An arginine stood out at this site, a positive charge on a strand with acidic residues close by. It belonged to the target, a DUF4242 domain-containing protein from Rhodobacterales, and the binder was an antibody Fv.

Target sequence: MDLYIIRRHGIWSNEDELAATNEKSLQVGQEMQDRLRWIRSYAVTEEDGRIGSVCIYEASDREAIREHGQRIGAPSEDVRRAFGTAVKREDPEPVTAV

Starting design: VH: EVQLVESGGGLVKPGGSLKLSCTASGFTFSKYIMSWVRQTPEKRLEWVAFINDKGNITYYPDTVKGRFTISRDNAENTLYLQMSSLKSEDTAIYYCARHVKTGMDYWGLGTTLTVSS VL: DIQMTQSPSSLSASLGGRVTITCKASQDIYLQLAWYQHKPGKGPRLLIHYGSILQPGIPSRFSGSGSGRDYSFSISNLEPEDVATYYCLQSRLPESFGAGTKLELK

Computed backbone of the complex, before any changes:
């Protein structure tokens, strides 16, 4: 499996919409567990106050990422395969948005 | 049922001022981004103001920037548009609209502003 | 600022037919595009958001597609209630609408 970075730009107008997408993402991820694994997501505030994301997944290929995005109602055209990783320290304690 | 009801439209002379109101019901108003959108006599839709849920982020197109101010009172479930230095090209039906994701899912029926000598 | 070029400006089509409307943005809008139906005396109705996602309650004969700057909207199996003006909206601030497409039945 390869590591993928998925950017979504301003797709959510409030936190309730994000939470609903996250629930769907867990459900679909369970159904697709042989093709992808959700690693981590960062919810970001866009300049207009809408919510976007940076998501990190392991997946068998880019099609698994595309299919997952369609099934959760949050498609993205900005999907990049990571060619390398540098780690300085462990990730900070997660923000409890869910 | 979600409802958005605009009011405060009327006839105003050029250079005048007017304040529009939009009363919201049937949803938690304080959780939603809101906009004002107008329909011109030529049947074009123009976005004119945007305000986030907390009321601390606002945006305007250059055509109204400095003349229009969007605000909200979350305790009263009311959205406002204060308009000043009105021009004939501001003549339109003004709609209040609620945002979901990247669209506006509920709109009022509009209130009409006419700017004429 | 982002300009939206919507075409055609008007359409005439037969019941049961299919129509396609396009919107082209002057720069990438990252799927931040919605499609609206507008009938006289009513507020606009959201059909599709984020390029392709149907709003709840909207029939599947409405569809949207596209990416980057180029977006399409289609109606299949046209019905009499589909007579309306249709608009695209891009939602990167400042937001802007396409000029509209008036749909009539033959």
């Amino acid at each position: 499996m390869d590591l993928y970075i998925i950017r979504r730009h301003g797709i959510w107008s409030n936190e309730d919409e994000l939470a609903a997408t996250n629930e769907k993402s867990l459900q679909v991820g369970q159904e697709m567990q042989d093709r992808l694994r959700w690693i981590r997501s960062y919810a970001v505030t866009e300049e207009d106050g809408r919510i976007g994301s940076v998501c990190i997944y392991e997946a068998s290929d880019r099609e698994a990422i595309r299919e997952h995005g369609q099934r959760i109602g949050a498609p993205s055209e900005d999907v990049r395969r990571a060619f390398g990783t540098a780690v300085k320290r462990e990730d900070p304690e997660p923000v409890t948005a869910v | 049922e979600v409802q958005l009801v605009e009011s405060g439209g009327g006839l105003v002379k050029p250079g005048g001022s007017l304040k529009l109101s939009c009363t919201a019901s049937g949803f938690t108003f304080s959780k939603y981004i809101m906009s004002w959108v107008r329909q011109t006599p030529e049947k074009r839709l123009e976005w004119v103001a945007f305000i986030n849920d907390k009321g601390n982020i606002t945006y305007y197109p250059d055509t109204v920037k400095g003349r229009f101010t969007i605000s909200r009172d979350n305790a009263e479930n009311t959205l406002y548009l204060q308009m000043s230095s009105l021009k004939s090209e501001d003549t339109a039906i003004y709609y209040c609209a609620r945002h979901v994701k990247t669209g506006m899912d509920y709109w009022g029926l509009g209130t009409t502003l006419t700017v004429s000598s | 600022d982002i300009q939206m070029t919507q075409s055609p400006s008007s359409l005439s089509a037969s019941l049961g037919g299919r129509v396609t409307i396009t919107c082209k943005a002057s720069q990438d809008i990252y799927l931040q595009l919605a499609w609206y139906q507008h009938k006289p005396g009513k507020g606009p109705r959201l059909l599709i958001h984020y390029g392709s996602i149907l709003q709840p309650g909207i029939p599947s004969r409405f569809s949207g597609s596209g990416s980057g700057r180029d977006y399409s909207f289609s109606i299949s199996n046209l019905e009499p209630e589909d007579v309306a003006t249709y608009y695209c909206l891009q939602s990167r601030l400042p937001e802007s609408f396409g000029a509209g497409t008036k749909l009539e039945l033959k």

Nothing was measured in a lab, so every structure and effect here is a prediction. H: and L: mark the antibody's heavy and light chains, each numbered sequentially, while unprefixed residues, such as that arginine, Arg50, are the target's. Each round made substitutions in the template, the best design so far, and was judged against it.

## Round 1: Heavy-chain CDRs 1 and 2

We began with H:p.Tyr32Arg + H:p.Ile57Val. The tyrosine had only grazed Asn14, while the isoleucine lay against Asp48. The variant ranked lower and was dropped. Arginine also just grazed Asn14, and the shorter valine hardly reached Asp48. Lost packing may have been the cost, though the two changes were not separated.

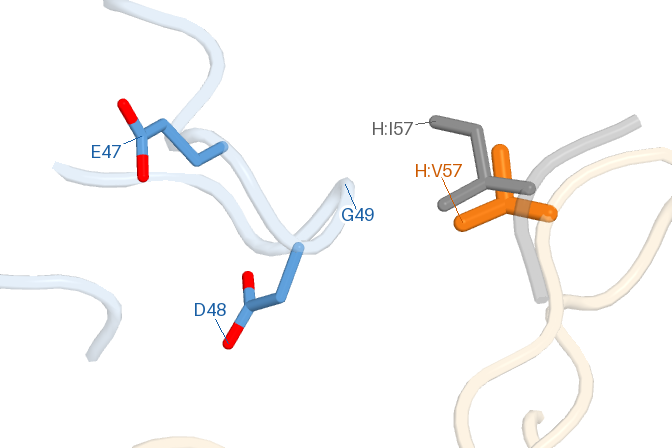
H:p.Ile57Val beside Glu47, Asp48 and Gly49, with the old side chain gray, the new one orange and target residues blue. Dashes in these pictures mark polar contacts in a single prediction; the text goes by what most predictions agree on, which may be fewer bonds.

## Round 2: Two packing residues

In H:p.Ile33Gln + L:p.Tyr50Trp, the isoleucine had rested on Ser13 and Arg50, and the CDR-L2 tyrosine on Ile11 and Pro75. This design was expected to be a far weaker binder, and we kept the template. No reliable complex emerged. A polar amide might have spoiled the packing, or the larger indole might not have fitted.

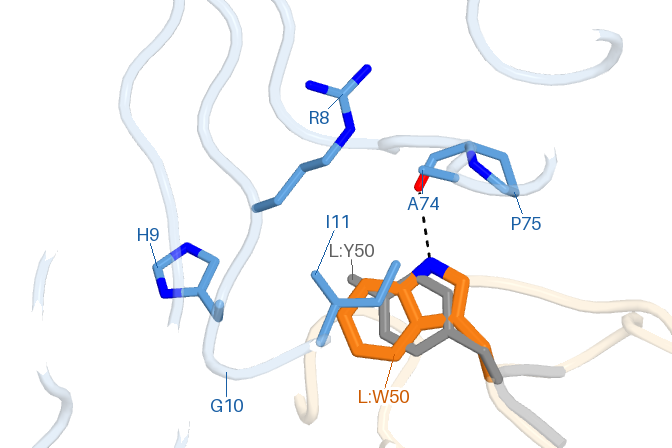
L:p.Tyr50Trp near Ile11, Ala74 and Pro75.

## Round 3: A hydroxyl in CDR-L1

L:p.Tyr30Phe removed the hydroxyl from a ring that leaned on His9. It was predicted to be neutral and was not retained. Phenylalanine left His9 and brushed Glu77, while H:Phe50 gained packing on Arg50. The tyrosine's contact seemed dispensable.

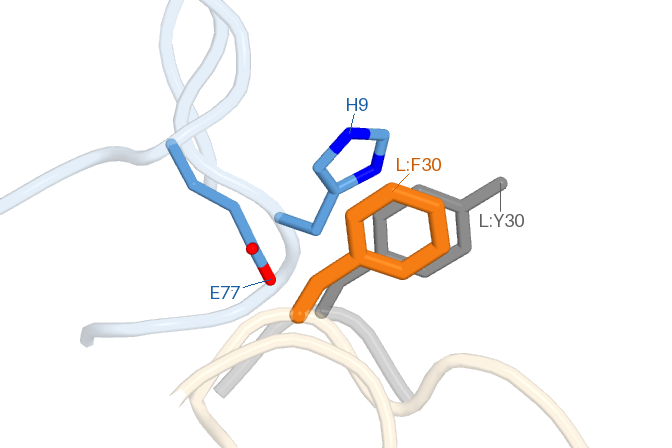
L:p.Tyr30Phe with His9 and Glu77.

## Round 4: Charges in CDR-L3

Next came L:p.Ser91Asp + L:p.Leu93Lys. The serine's backbone had hydrogen-bonded to Arg50, and the leucine had packed against Asp48. The predicted effect was strongly negative, so the template stood. There was no trustworthy structure to inspect. The charges looked complementary on paper, but burying a charge means stripping away its water, a price either residue might have failed to repay.

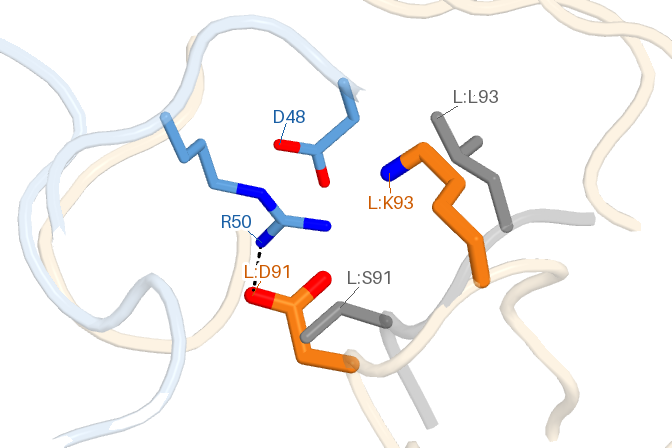
L:p.Ser91Asp + L:p.Leu93Lys near Asp48 and Arg50.

## Round 5: Hydrogen bonds of the heavy chain

H:p.Tyr59Phe + H:p.Lys101Pro altered a tyrosine that packed on Asp48 and bonded to Glu47's backbone, and a CDR-H3 lysine whose backbone bonded to Ser13, Glu17 and Arg50. The pair ranked far lower and was discarded. The model could not place the antibody with confidence. Proline lacks a backbone NH and constrains a loop, making it a plausible cause, although the tyrosine's hydroxyl disappeared too.

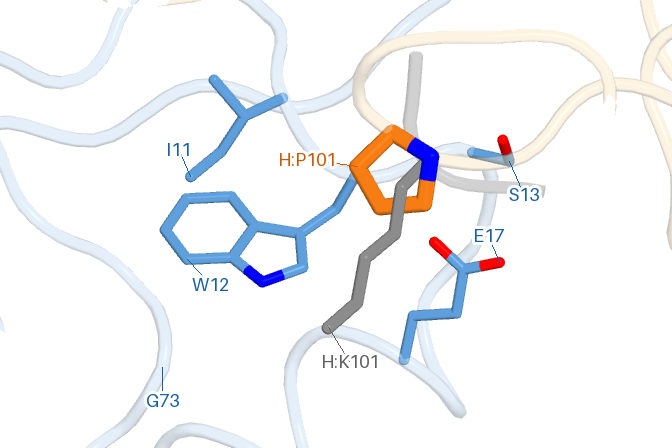
H:p.Lys101Pro near Trp12, Ser13 and Glu17.

## Round 6: Around Ile11

Before H:p.Thr102Leu + L:p.Tyr50Asp, the threonine had skimmed Gly10 and Ile11, and the tyrosine had covered Ile11 and Pro75. The ranking hardly moved, and neither substitution was kept. Leucine packed on Ile11 and Arg50, while aspartate retained only Pro75. H:Lys101 gained packing on Trp12 and Glu17, and L:Tyr30 lost His9. Gains and losses may have cancelled, or the ring may have mattered little.

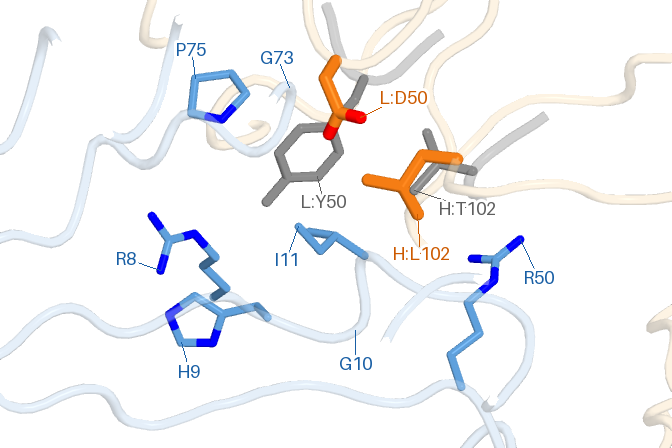
H:p.Thr102Leu + L:p.Tyr50Asp around Ile11, Arg50 and Pro75.

## Round 7: Along the His9 loop

H:p.Lys101Met + L:p.Gln32His replaced the lysine with those backbone bonds and a glutamine that lay against His9. The result was expected to be a stronger binder and became the template.

Methionine kept the backbone bond to Glu17, lost the others, and packed on Ile11 and Ala74. Histidine stayed against His9 and added a hydrogen bond to its backbone. Nearby, L:Tyr50 gained contacts with Ala74 and Pro75's backbone, while L:Tyr30 left His9. An uncharged, flexible side chain probably suited this nonpolar patch, but the histidine could equally deserve credit.

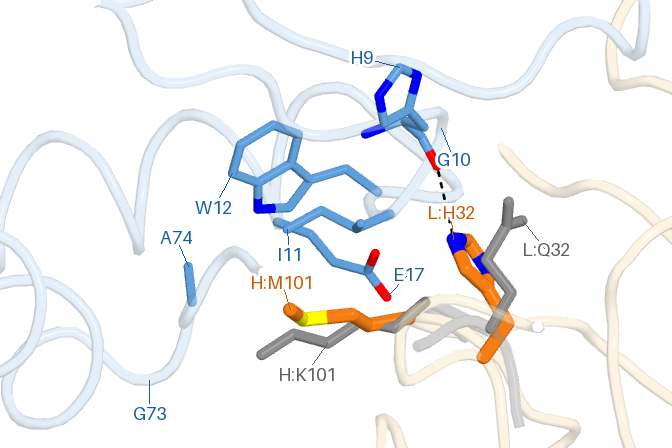
H:p.Lys101Met + L:p.Gln32His near His9, Ile11, Glu17 and Ala74.

## Round 8: One larger, one smaller

With H:p.Val100Phe + L:p.Tyr30Ser, we changed two marginal contacts: valine had just reached Ser13 and Glu17, and tyrosine now only brushed Glu77. The predicted effect was positive, and both were carried forward. Phenylalanine packed on Glu17, while serine remained peripheral. H:Met101 traded Ala74 for packing on Trp12 and Glu17, although L:Asp28 came near the like-charged Glu77. Better seating of CDR-H3 may have helped, as may shedding the tyrosine's bulk.

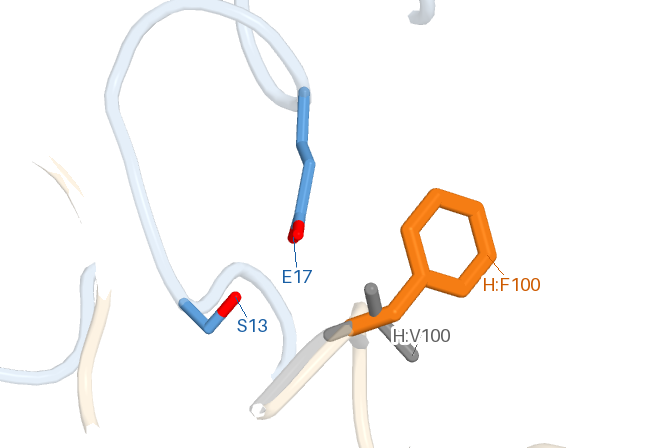
H:p.Val100Phe beside Ser13 and Glu17.

## Round 9: Light-chain aliphatic residues

L:p.Ile53Val + L:p.Leu93Met involved an isoleucine on Gly73 and Pro75, and the leucine on Asp48. The pair was predicted to be neutral, leaving the template unchanged. Valine preserved both contacts, whereas methionine scarcely met Asp48. Hydrogen bonds elsewhere were reshuffled, notably around Glu77. Both positions apparently tolerated modest nonpolar exchanges.

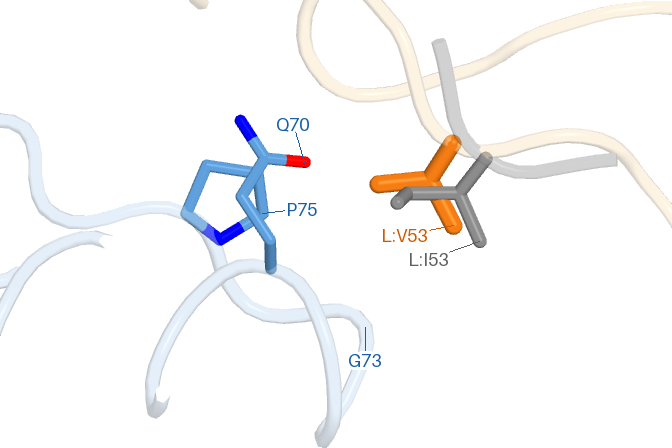
L:p.Ile53Val near Gln70, Gly73 and Pro75.

## Round 10: The CDR-L2 tyrosine

L:p.Tyr50Ala removed a ring that packed on Ile11, Ala74 and Pro75 and hydrogen-bonded to Pro75's backbone. This lone substitution was predicted to be beneficial and joined the template. Alanine touched only Pro75, while L:His32 regained packing on His9. Lost contacts cannot themselves explain a gain, so perhaps the ring had crowded the interface. That would fit the earlier pairs, where aspartate was tolerated and tryptophan accompanied a large drop.

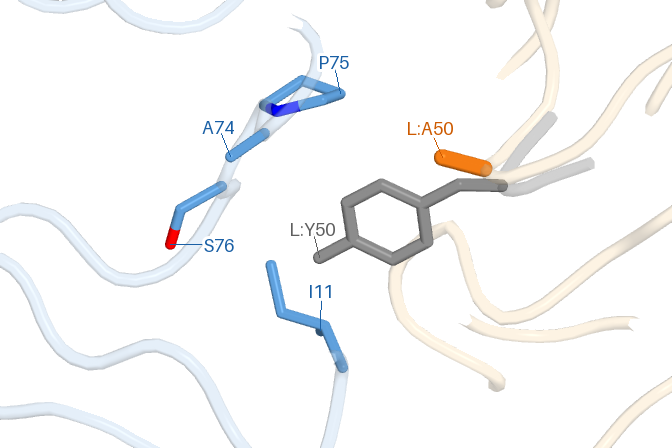
L:p.Tyr50Ala near Ile11, Ala74 and Pro75.

## Round 11: Rings in CDR-H3 and CDR-L2

Then came H:p.Met101His + L:p.Ile53Trp. Methionine had nestled against Ile11, Trp12 and Glu17, and isoleucine against Gly73 and Pro75. We set this variant aside because it was expected to be a weaker binder. Histidine kept Glu17 and bonded to Ile11's backbone, but gave up packing on Ile11 and Trp12. Tryptophan left Pro75 and spread over Arg71, Ile72 and Gly73. Either loss of nonpolar fit could have outweighed the new contacts.

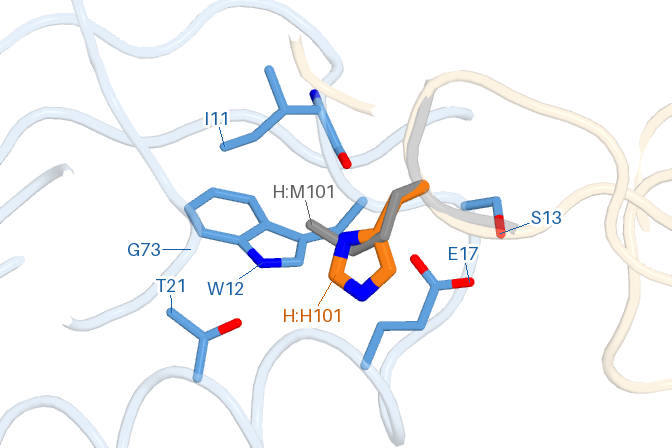
H:p.Met101His near Ile11, Trp12 and Glu17.

## Round 12: Facing Asp16 and Glu17

H:p.Lys31Ile + H:p.Phe100Gly took away a salt bridge to Asp16 and the ring lying on Glu17. The design ranked about level and was not adopted. Isoleucine settled on Asn14, glycine's backbone bonded to Ser13, and H:Thr102 made a backbone bond with Ile11. H:Asp105 also approached the like-charged Glu17. The new bonds may have compensated, but neither old side chain appeared essential.

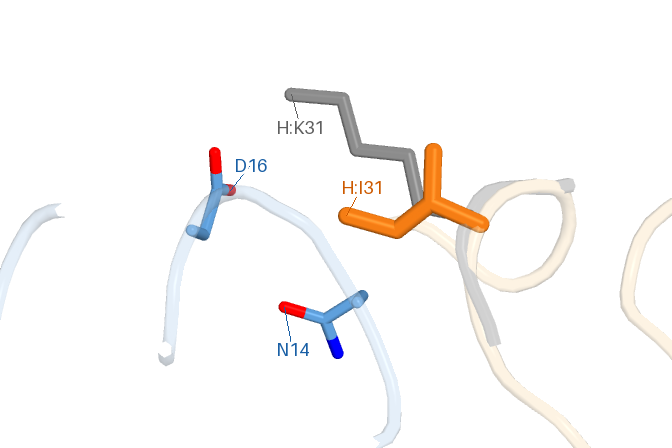
H:p.Lys31Ile beside Asn14 and Asp16.

## Round 13: The partner of Arg50

On its own, L:p.Glu95Ala deleted the salt bridge to Arg50. The predicted effect was neutral, and the template kept its glutamate. Alanine made no lasting contact with the target. The bridge seemingly contributed little overall, perhaps because water solvated the separated charges about as well.

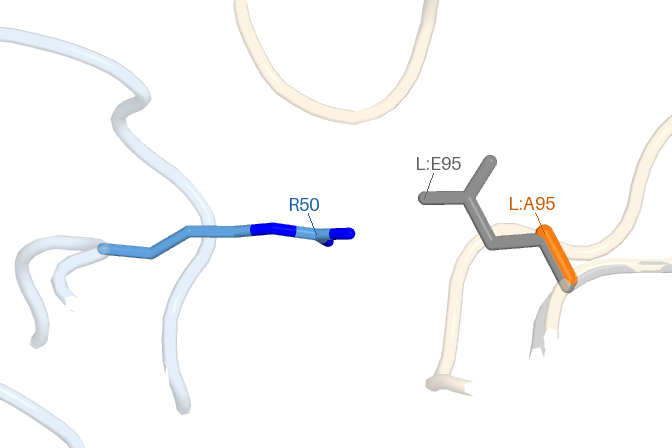
L:p.Glu95Ala beside Arg50.

## Round 14: A polar residue in CDR-H3

H:p.Phe100Thr swapped the ring on Glu17 for a small polar side chain. It ranked alongside the template, which stayed. Threonine hydrogen-bonded to Glu17, and H:Met101 recovered Ala74. Together with the glycine result, this suggested a permissive position and cautioned against crediting phenylalanine alone for round 8.

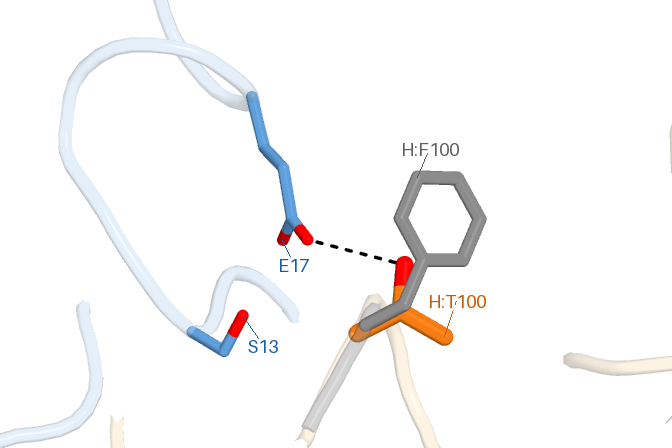
H:p.Phe100Thr beside Ser13 and Glu17.

## Round 15: Back to CDR-L3

L:p.Ser91Gly + L:p.Leu93Ile revisited the backbone bond to Arg50 and the packing on Asp48. These substitutions were predicted to be neutral and went no further. Glycine kept the bond, which needed no side chain, while isoleucine only skimmed Asp48. Small or nonpolar residues seemed easier to accommodate here than round 4's charges.

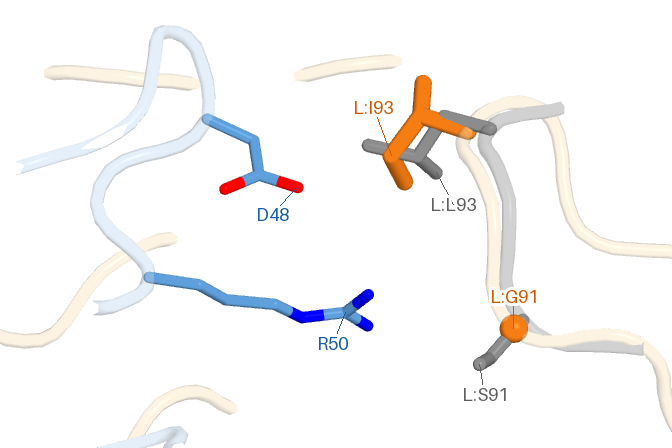
L:p.Ser91Gly + L:p.Leu93Ile near Asp48 and Arg50.

## Round 16: The rim

In H:p.Tyr32Thr + L:p.Ser30Asp, both old residues had been at the fringe, by Asn14 and Glu77 respectively. No real change in binding was predicted, so neither was kept. Threonine had no stable target contact. Aspartate bonded to Glu77's backbone but sat near its negative charge, possibly offsetting the gain, and H:Met101 slipped off Ile11.

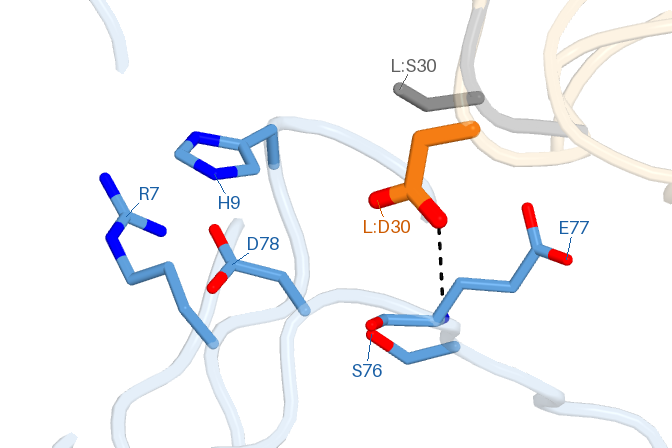
L:p.Ser30Asp near His9, Ser76 and Glu77.

## Round 17: Facing Glu77 and Asp48

L:p.Ser30Phe + L:p.Leu93Arg replaced the serine brushing Glu77 and the leucine against Asp48. The combination ranked lower, and the template remained. Phenylalanine only grazed Glu77, and arginine both packed on Asp48 and formed a salt bridge, but H:Met101 lost Ile11. The charge may have been costly, echoing the lysine in round 4, or restored bulk at L:30 may have hurt.

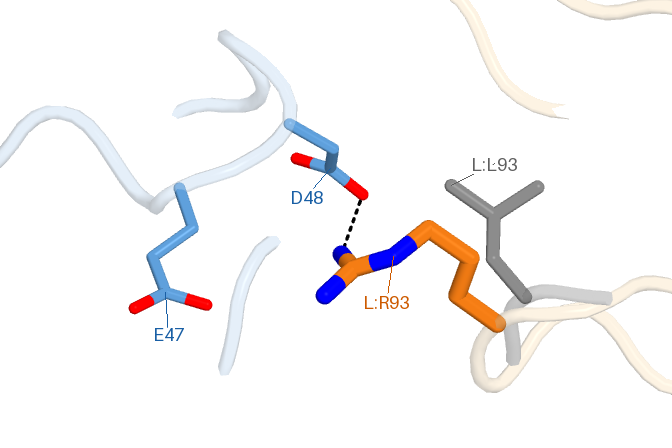
L:p.Leu93Arg beside Glu47 and Asp48.

## The resulting design

The best design came from round 10 and carried H:p.Val100Phe + H:p.Lys101Met + L:p.Tyr30Ser + L:p.Gln32His + L:p.Tyr50Ala. It ranked far higher than the start, with a confidently modelled interface.

Final design: VH: EVQLVESGGGLVKPGGSLKLSCTASGFTFSKYIMSWVRQTPEKRLEWVAFINDKGNITYYPDTVKGRFTISRDNAENTLYLQMSSLKSEDTAIYYCARHFMTGMDYWGLGTTLTVSS VL: DIQMTQSPSSLSASLGGRVTITCKASQDISLHLAWYQHKPGKGPRLLIHAGSILQPGIPSRFSGSGSGRDYSFSISNLEPEDVATYYCLQSRLPESFGAGTKLELK

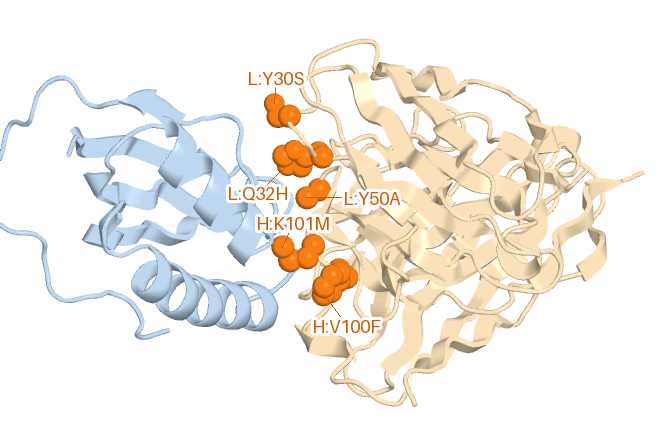
The whole final complex, with the target pale blue, the binder pale orange and side chains that differ from the start as orange spheres.

What did this target want? The predictions favored a flexible, nonpolar methionine at H:101, packed on Ile11, Trp12 and Glu17 with its backbone free to bond, together with histidine at L:32 against His9. They favored a small residue at L:50 over Pro75, the only gain traced to a single substitution, and compact aliphatic side chains at L:53.

Around Asp48 and Arg50, the favored design retained nonpolar packing from H:Ile33, H:Phe50, H:Ile57, H:Tyr59 and L:Leu93, plus a backbone bond from a small residue at L:91. H:100 was permissive, and the salt bridges from H:31 and L:95 appeared optional.

The predictions argued against proline or histidine at H:101, tryptophan at L:50 or L:53, glutamine at H:33, and added charges at L:91 or L:93, although each warning came from a paired substitution. Overall, they favored a close, uncrowded fit over extra charge pairing.